Designing a minibinder against Brother of CDO

The target is a fibronectin type-III domain of human Brother of CDO, a cell-surface co-receptor in Hedgehog signalling.

Target sequence: APIILSSPRTSKTDSYELVWRPRHEGSGRAPILYYVVKHRKVTNSSDDWTISGIPANQHRLTLTRLDPGSLYEVEMAAYNCAGEGQTAMVTFRTGRRP

Starting 91-residue minibinder: SKKKKLRKFLKKVARKLIKQADEQEKLFAKGKVGVFEFKLRDVKAMGPKLLKAAKDFRKNKFKYAKAKDSKGFNKSANDFKKALKDFIKSQ

The site centres on the target's exposed strand from T50 to P55, flanked by L33, Y34 and V36 on a neighbouring strand and by a loop carrying D47, D48 and W49. The binder initially pairs its short strand with this edge, through backbone hydrogen bonds from F36 to target G53 and from F38 to target I51. Its second helix meets the acidic loop, and its third lies over target Y34. Every structure and binding effect here is computed, with none measured. Substitutions always refer to the binder.

Round 1. R41Q+K44L is a weaker predicted binder than the starting design. In the second helix, Q41 rests against target D48 as arginine did, but L44 has no stable contact to replace the lysine's salt bridge to target D47. Removing positive charge beside an acidic loop plausibly explains the loss. The starting design stays as the current lead.

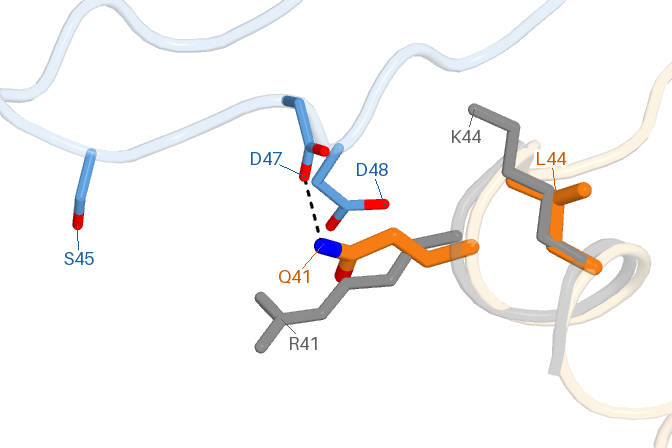
R41Q+K44L near target S45, D47 and D48, with old side chains in gray, new ones in orange and target residues in blue. Dashes in these pictures mark polar contacts in a single prediction; the discussion ignores those that don't recur across predictions.

Round 2. After K39N+L50M, the binder is expected to show a large gain in affinity. On the binder's strand, K39 only grazed target W49 and T50, whereas N39 hydrogen-bonds to target D48 and the backbone of W49. A short amide seems well suited to these close polar partners. Position 50, in the third helix, has no lasting target contact either way, though an indirect contribution remains possible. Both substitutions are carried forward.

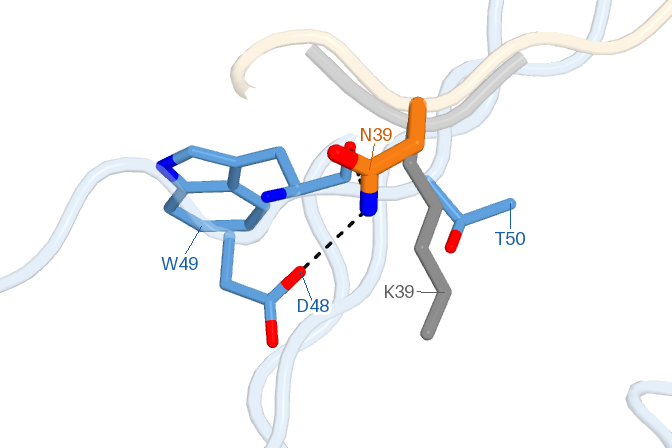
K39N beside target D48, W49 and T50.

Round 3. The G34H+L40R+K59G variant's predicted affinity stays about level with the current lead. R40, in the second helix, keeps leucine's backbone bond to target W49 and its packing on W49 and I51, adding a salt bridge to D47. Arginine's long stem can evidently stand in for leucine. Binder positions 34 and 59 remain peripheral, while K44 gains packing on target D47 and V33 loses target P55. The lead is unchanged.

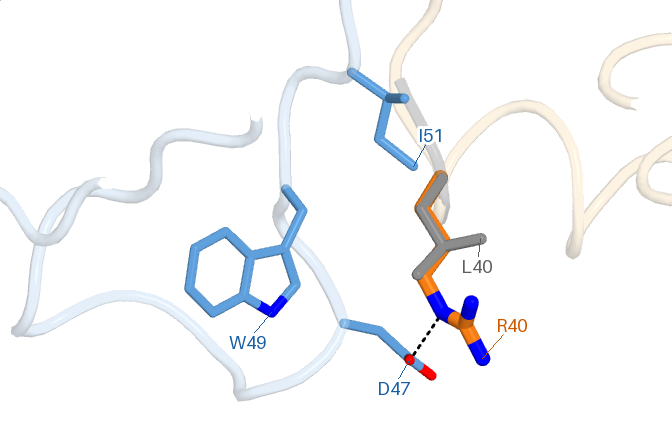
L40R with target D47, W49 and I51.

Round 4. From what the model says, V33A+R41Y+F62P likely diminishes binding greatly. No reliable pose emerges, so only the old contacts offer clues. Binder V33 touched target P55, R41 formed a salt bridge with target D48, and F62 covered target Y34 and G53 to P55. Proline may also disrupt the third helix. The set is dropped.

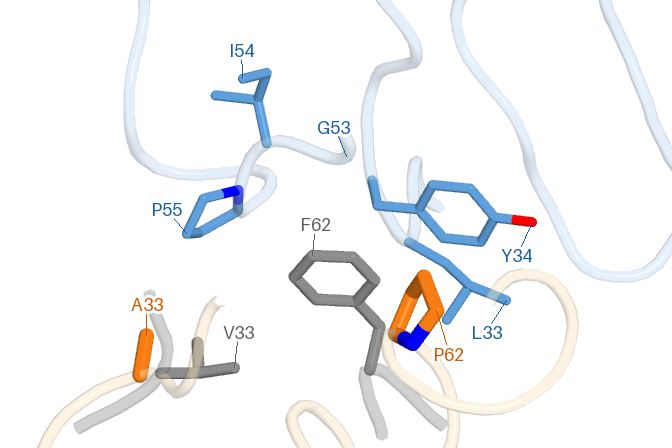
F62P and V33A laid onto the earlier pose, near target L33, Y34 and P55.

Round 5. With V35L+K59I, the modelled association seems to deteriorate sharply, leaving no dependable pose. The binder's loop residue V35 sat against target I54, while K59 only brushed target Y34. Leucine branches farther from the backbone and may fit poorly, but these modest contacts do not explain so large a loss. Neither is kept.

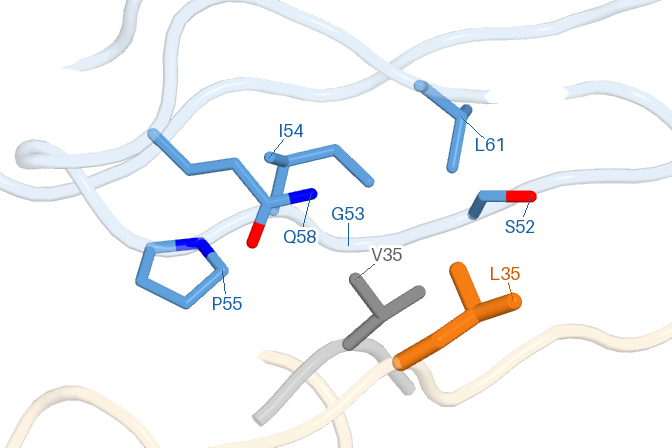
V35L near target I54, P55, Q58 and L61.

Round 6. F38W+N39F is predicted to be a far weaker binder than the current lead. W38 preserves the backbone bond and packing with target I51. F39 lies against target D48, W49 and T50, but its ring cannot make asparagine's hydrogen bonds. Their loss is a likely cost, perhaps compounded by tryptophan's bulk. The pair is discarded.

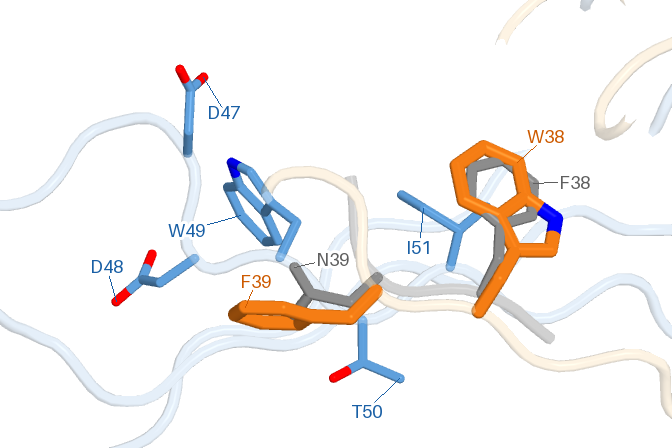
F38W+N39F along target D48, W49, T50 and I51.

Round 7. After K59R+K66A, the binder should show a gain in predicted affinity. Both positions lie in the third helix. R59 skims target Y34 as lysine did, and A66 largely gives up lysine's packing on target L33. The contacts do not explain the gain, although alanine generally favors helices. This variant becomes the current lead.

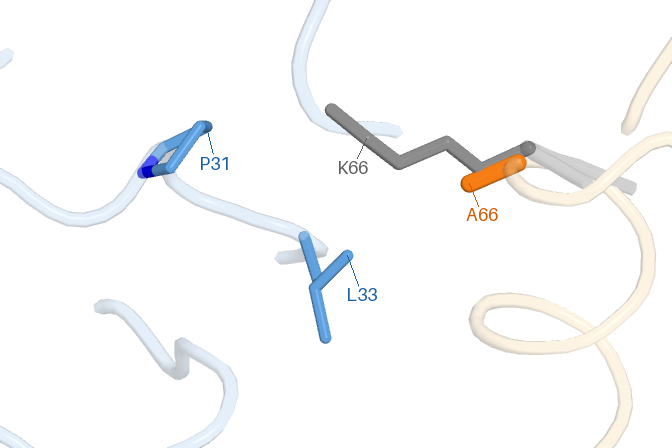
K66A near target P31 and L33.

Round 8. The E37D+R41D+R59Q variant's computed affinity probably sinks far below the current lead. Its placement on the target is uncertain. E37D shortens a strand residue that leaned on target T50, and R59Q alters a marginal contact with target Y34. R41D replaces a salt-bridge partner of target D48 with a like charge, so repulsion is a reasonable suspect. The lead stands.

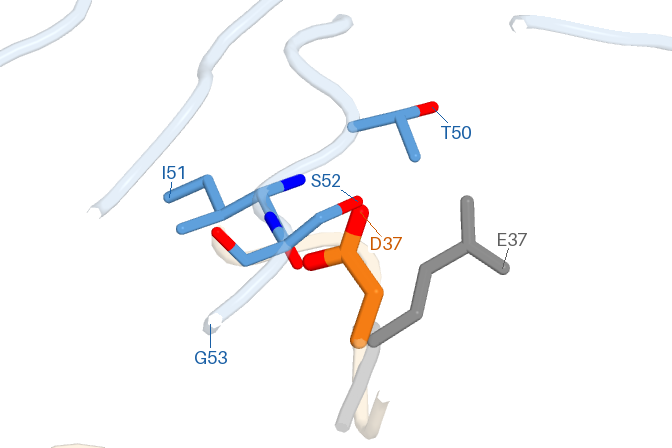
E37D laid onto the earlier pose, beside target T50, I51 and S52.

Round 9. According to the model, L40Y+F62H likely diminishes binding substantially. Y40 keeps the backbone bond to target W49 and touches D47 and I51, but no longer packs on W49. The more polar H62 retains target Y34, I54 and P55 while losing G53. Binder V35 newly reaches target L61 and R41 hydrogen-bonds to target S45, apparently without compensating. Neither substitution is retained.

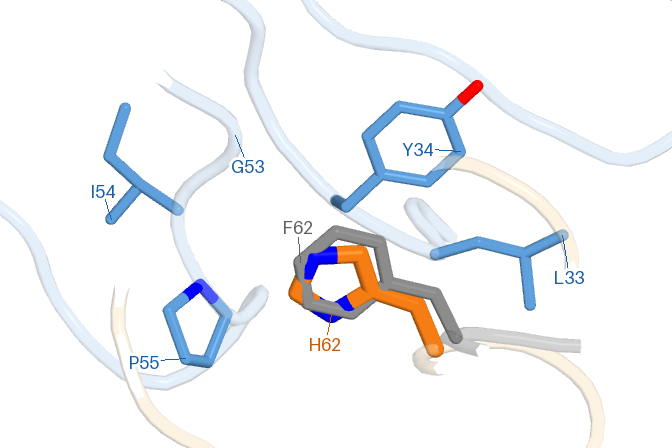
F62H against target Y34, G53, I54 and P55.

Round 10. With F28Q+R58M+K61M, the predicted association seems to improve. In the third helix, R58 touched target Y34, V36 and G53; M58 trades V36 for I51 and S52. A flexible, uncharged side chain plausibly suits this largely nonpolar surface. Binder E37 also shifts from target T50 to hydrogen-bond with S52. Binder positions 28 and 61 make no persistent target contact before or after, but their contribution cannot be separated. All three enter the current lead.

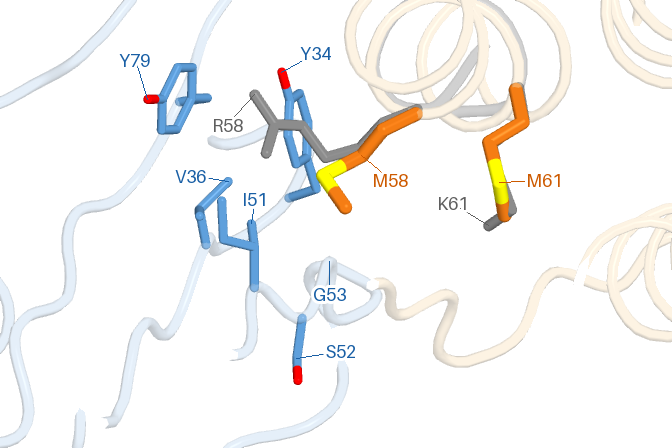
R58M and K61M, with target Y34, V36, I51, S52 and G53.

Round 11. F36Y+K44Y+F62E is expected to be a much weaker binder than the current lead. The model finds no convincing pose. Y36 adds a hydroxyl to a strand-pairing residue, Y44 removes the charge that engaged target D47, and E62 brings an acid to the hydrophobic patch around target Y34 and P55. Any could contribute, and none is kept.

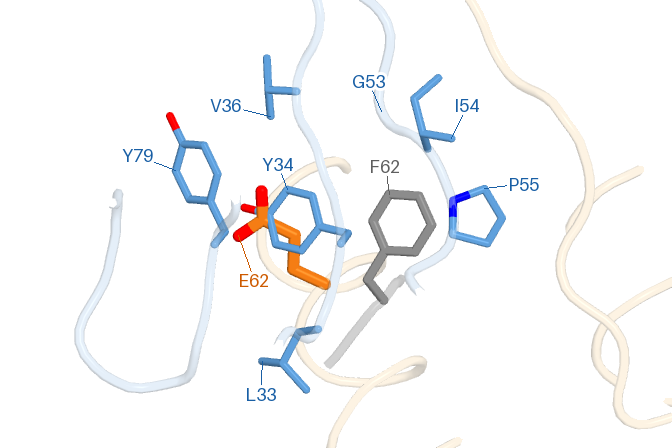
F62E laid onto the earlier pose, near target Y34, I54 and P55.

Round 12. After V35I+E37P, the binder is predicted to show rough parity in affinity with the current lead. I35 keeps target I54 and extends to Q58. P37 still rests on target S52 but loses the hydrogen bond, and binder M58 also loses its S52 contact. That bond may be dispensable, or isoleucine may offset its loss. The lead is unchanged.

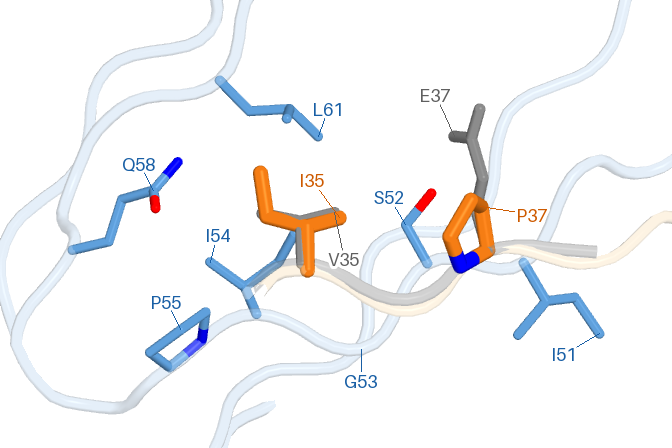
V35I+E37P near target S52, I54 and Q58.

Round 13. The E37K+F38M+R59L variant's modelled affinity probably falls below the current lead. K37 leaves target S52 for T50, and binder M58 loses S52 too. M38 maintains the backbone bond and packing with target I51, while L59 settles onto target Y34. Methionine may support the paired strands less well than a ring, though the cause is unresolved. The set is dropped.

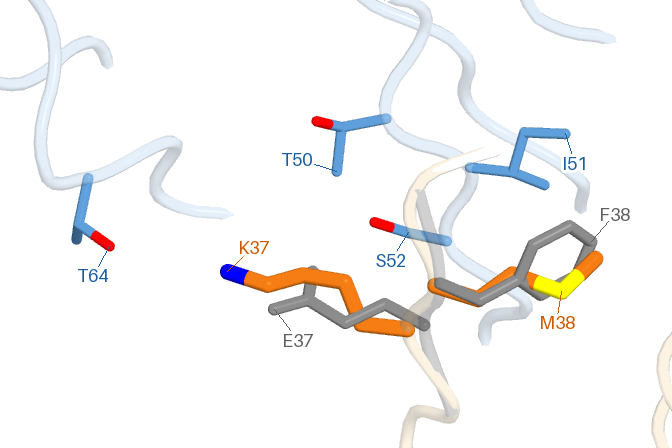
E37K+F38M beside target T50, I51 and S52.

Round 14. From what the model says, F62L+A66L likely weakens binding. L62 touches the same target residues as phenylalanine, and L66 loses alanine's faint contact with target L33. Binder V35 gains target L61, but K44 loses its salt bridge to target D47 and M58 parts from target S52. The cost may therefore lie in a small shift across the interface. The lead stands.

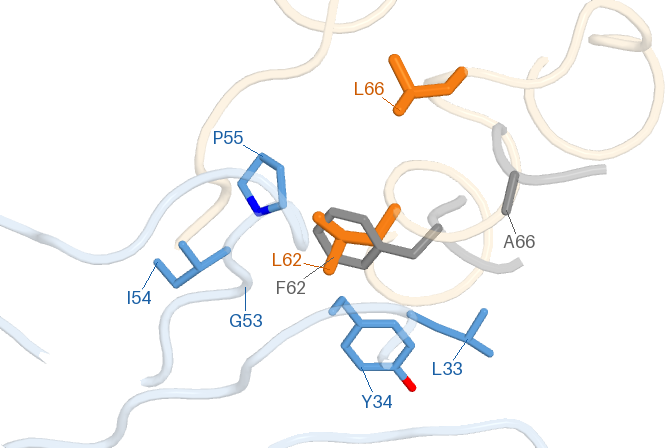
F62L+A66L near target L33, Y34 and P55.

Round 15. With L40K+F62A, the computed association seems to hold. K40 keeps the backbone bond to target W49 but sheds its packing on W49 and I51. A62 touches target L33 and Y34, giving up G53 to P55, and binder R59 now lies against target Y34. The contacts do not explain this tolerance, but it suggests that neither large hydrophobic side chain is indispensable. The pair is not adopted.

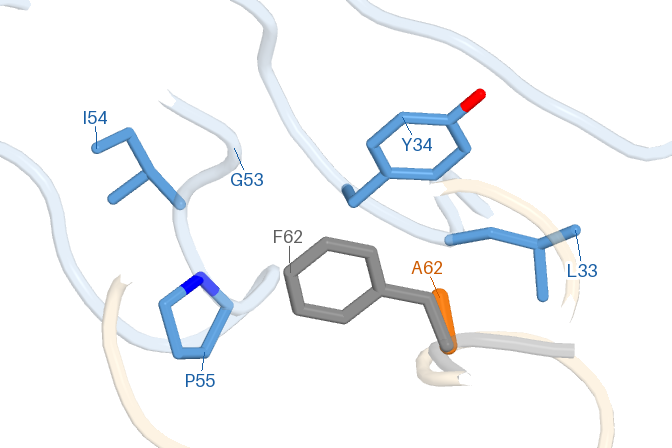
F62A with target L33, Y34 and P55.

Round 16. E37M+M58H is a weaker predicted binder than the current lead. M37 exchanges the hydrogen bond to target S52 for packing on T50. H58 reaches target V36 and bonds to the backbone of G53, but leaves Y34, I51 and S52. The new bond apparently does not repay the lost coverage. Neither is kept.

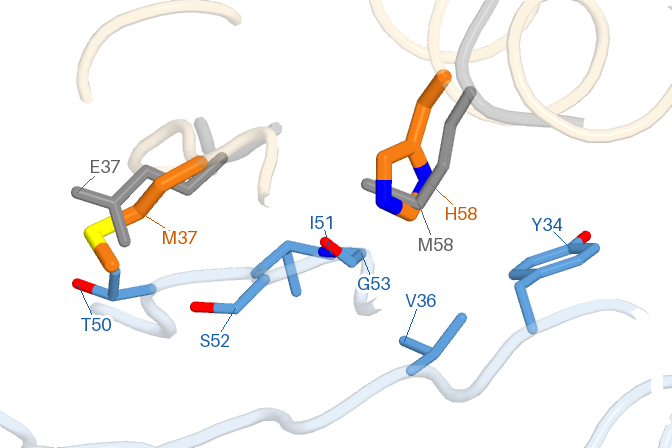
E37M+M58H near target V36, T50, S52 and G53.

Round 17. After F38L+R41Y+M58F, the binder is expected to show a large loss in affinity. L38 keeps its contacts with target I51, and F58 swaps target Y34 for V36. Y41 loses the backbone bond to target D47 and only grazes the acidic loop. Binder N39 trades its bond to target D48 for one to T50, E37 moves from target S52 to T50, and L40 picks up target D48. A loosened polar grip probably contributes. The lead is unchanged.

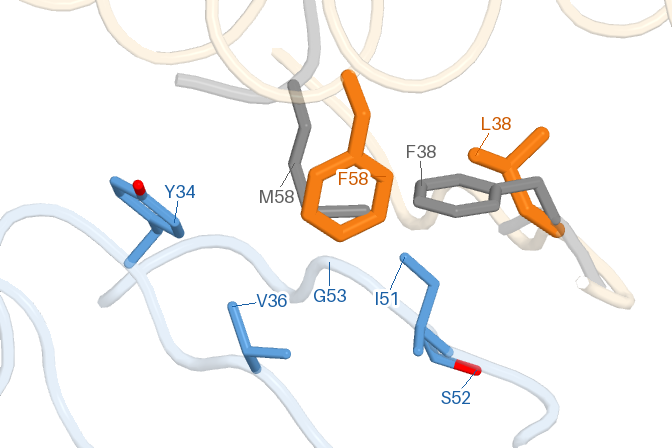
F38L and M58F with target Y34, V36 and I51.

Round 18. The F38A+R59K+F62H variant's predicted affinity probably sinks far below the current lead. A38 retains the backbone bond to target I51 but is too short to pack against it. K59 contacts target Y34, and H62 again misses target G53. Binder E37 loses target S52 and K44 its salt bridge, despite new contacts with target T50 and L61. Lost support at position 38 and polarity at 62 are both plausible causes. The set is discarded.

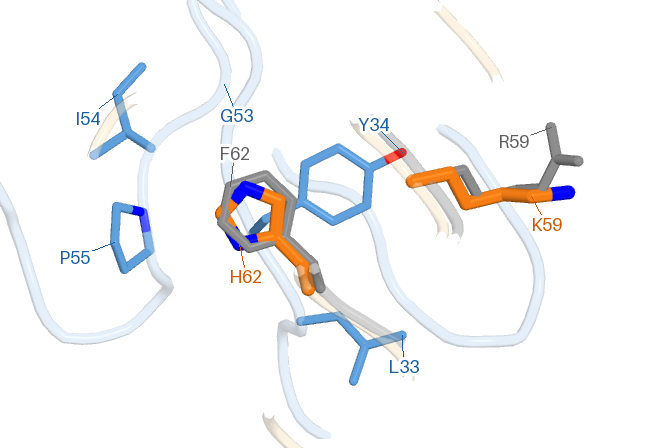
R59K and F62H near target Y34, I54 and P55.

Round 19. According to the model, E37L+N39Y+M58S likely diminishes binding greatly. L37 moves from target S52 to T50. Y39 touches target T50 and hydrogen-bonds to R65, abandoning the bonds to D48 and W49. The small S58 scarcely reaches target G53, and binder K44 loses its salt bridge. Both the polar anchoring and the nonpolar cover appear to suffer, and none is kept.

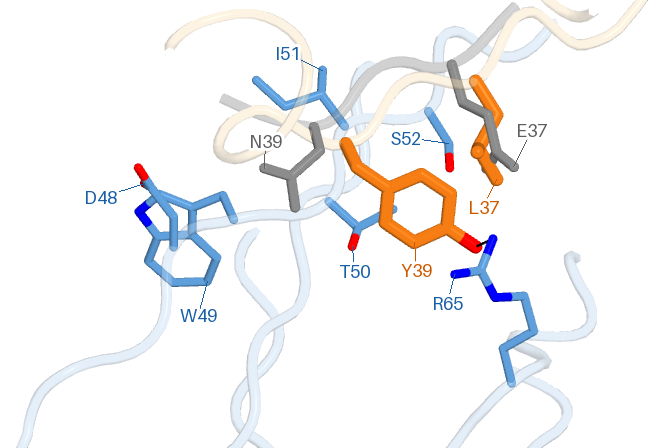
E37L+N39Y near target D48, W49, T50, S52 and R65.

The best design is the lead from round 10, carrying F28Q+K39N+L50M+R58M+K59R+K61M+K66A. It is predicted to bind far better than the start, with a confidently modelled interface, although binder K16 sits near the like charge of target R65.

Final sequence: SKKKKLRKFLKKVARKLIKQADEQEKLQAKGKVGVFEFNLRDVKAMGPKMLKAAKDFMRNMFKYAAAKDSKGFNKSANDFKKALKDFIKSQ

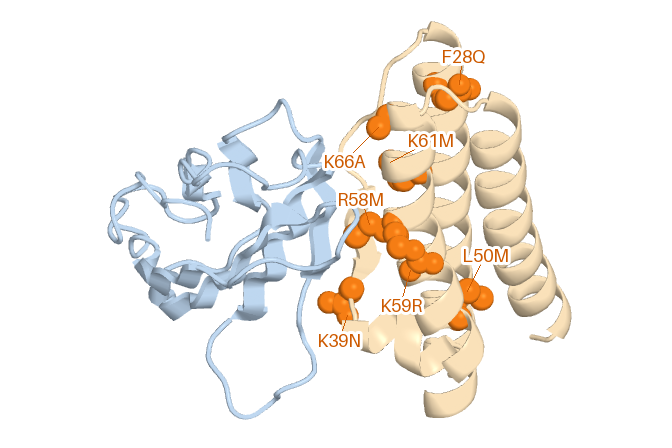
The final complex, with the target in pale blue, the binder in pale orange and side chains that differ from the start as orange spheres.

For this target, the predictions favor a binder that pairs with the exposed strand, using the backbones of positions 36, 38 and 40 to engage target G53, I51 and W49. They favor phenylalanine at binder position 38, a small hydrogen-bonding amide at 39, and positive side chains at 41 and 44 facing target D47 and D48. Methionine at 58 suits the surface spanning target Y34 and I51 to G53, and valine or isoleucine at 35 suits target I54. Position 40 accepts leucine or a long basic residue. Phenylalanine at 62 covers target Y34 and P55, although alanine is tolerated alongside L40K.

The predictions disfavor aromatics at binder position 39, loss of positive charge beside the acidic loop, and polar residues or proline at 62. Because every round combines substitutions, these preferences are inferences about individual positions.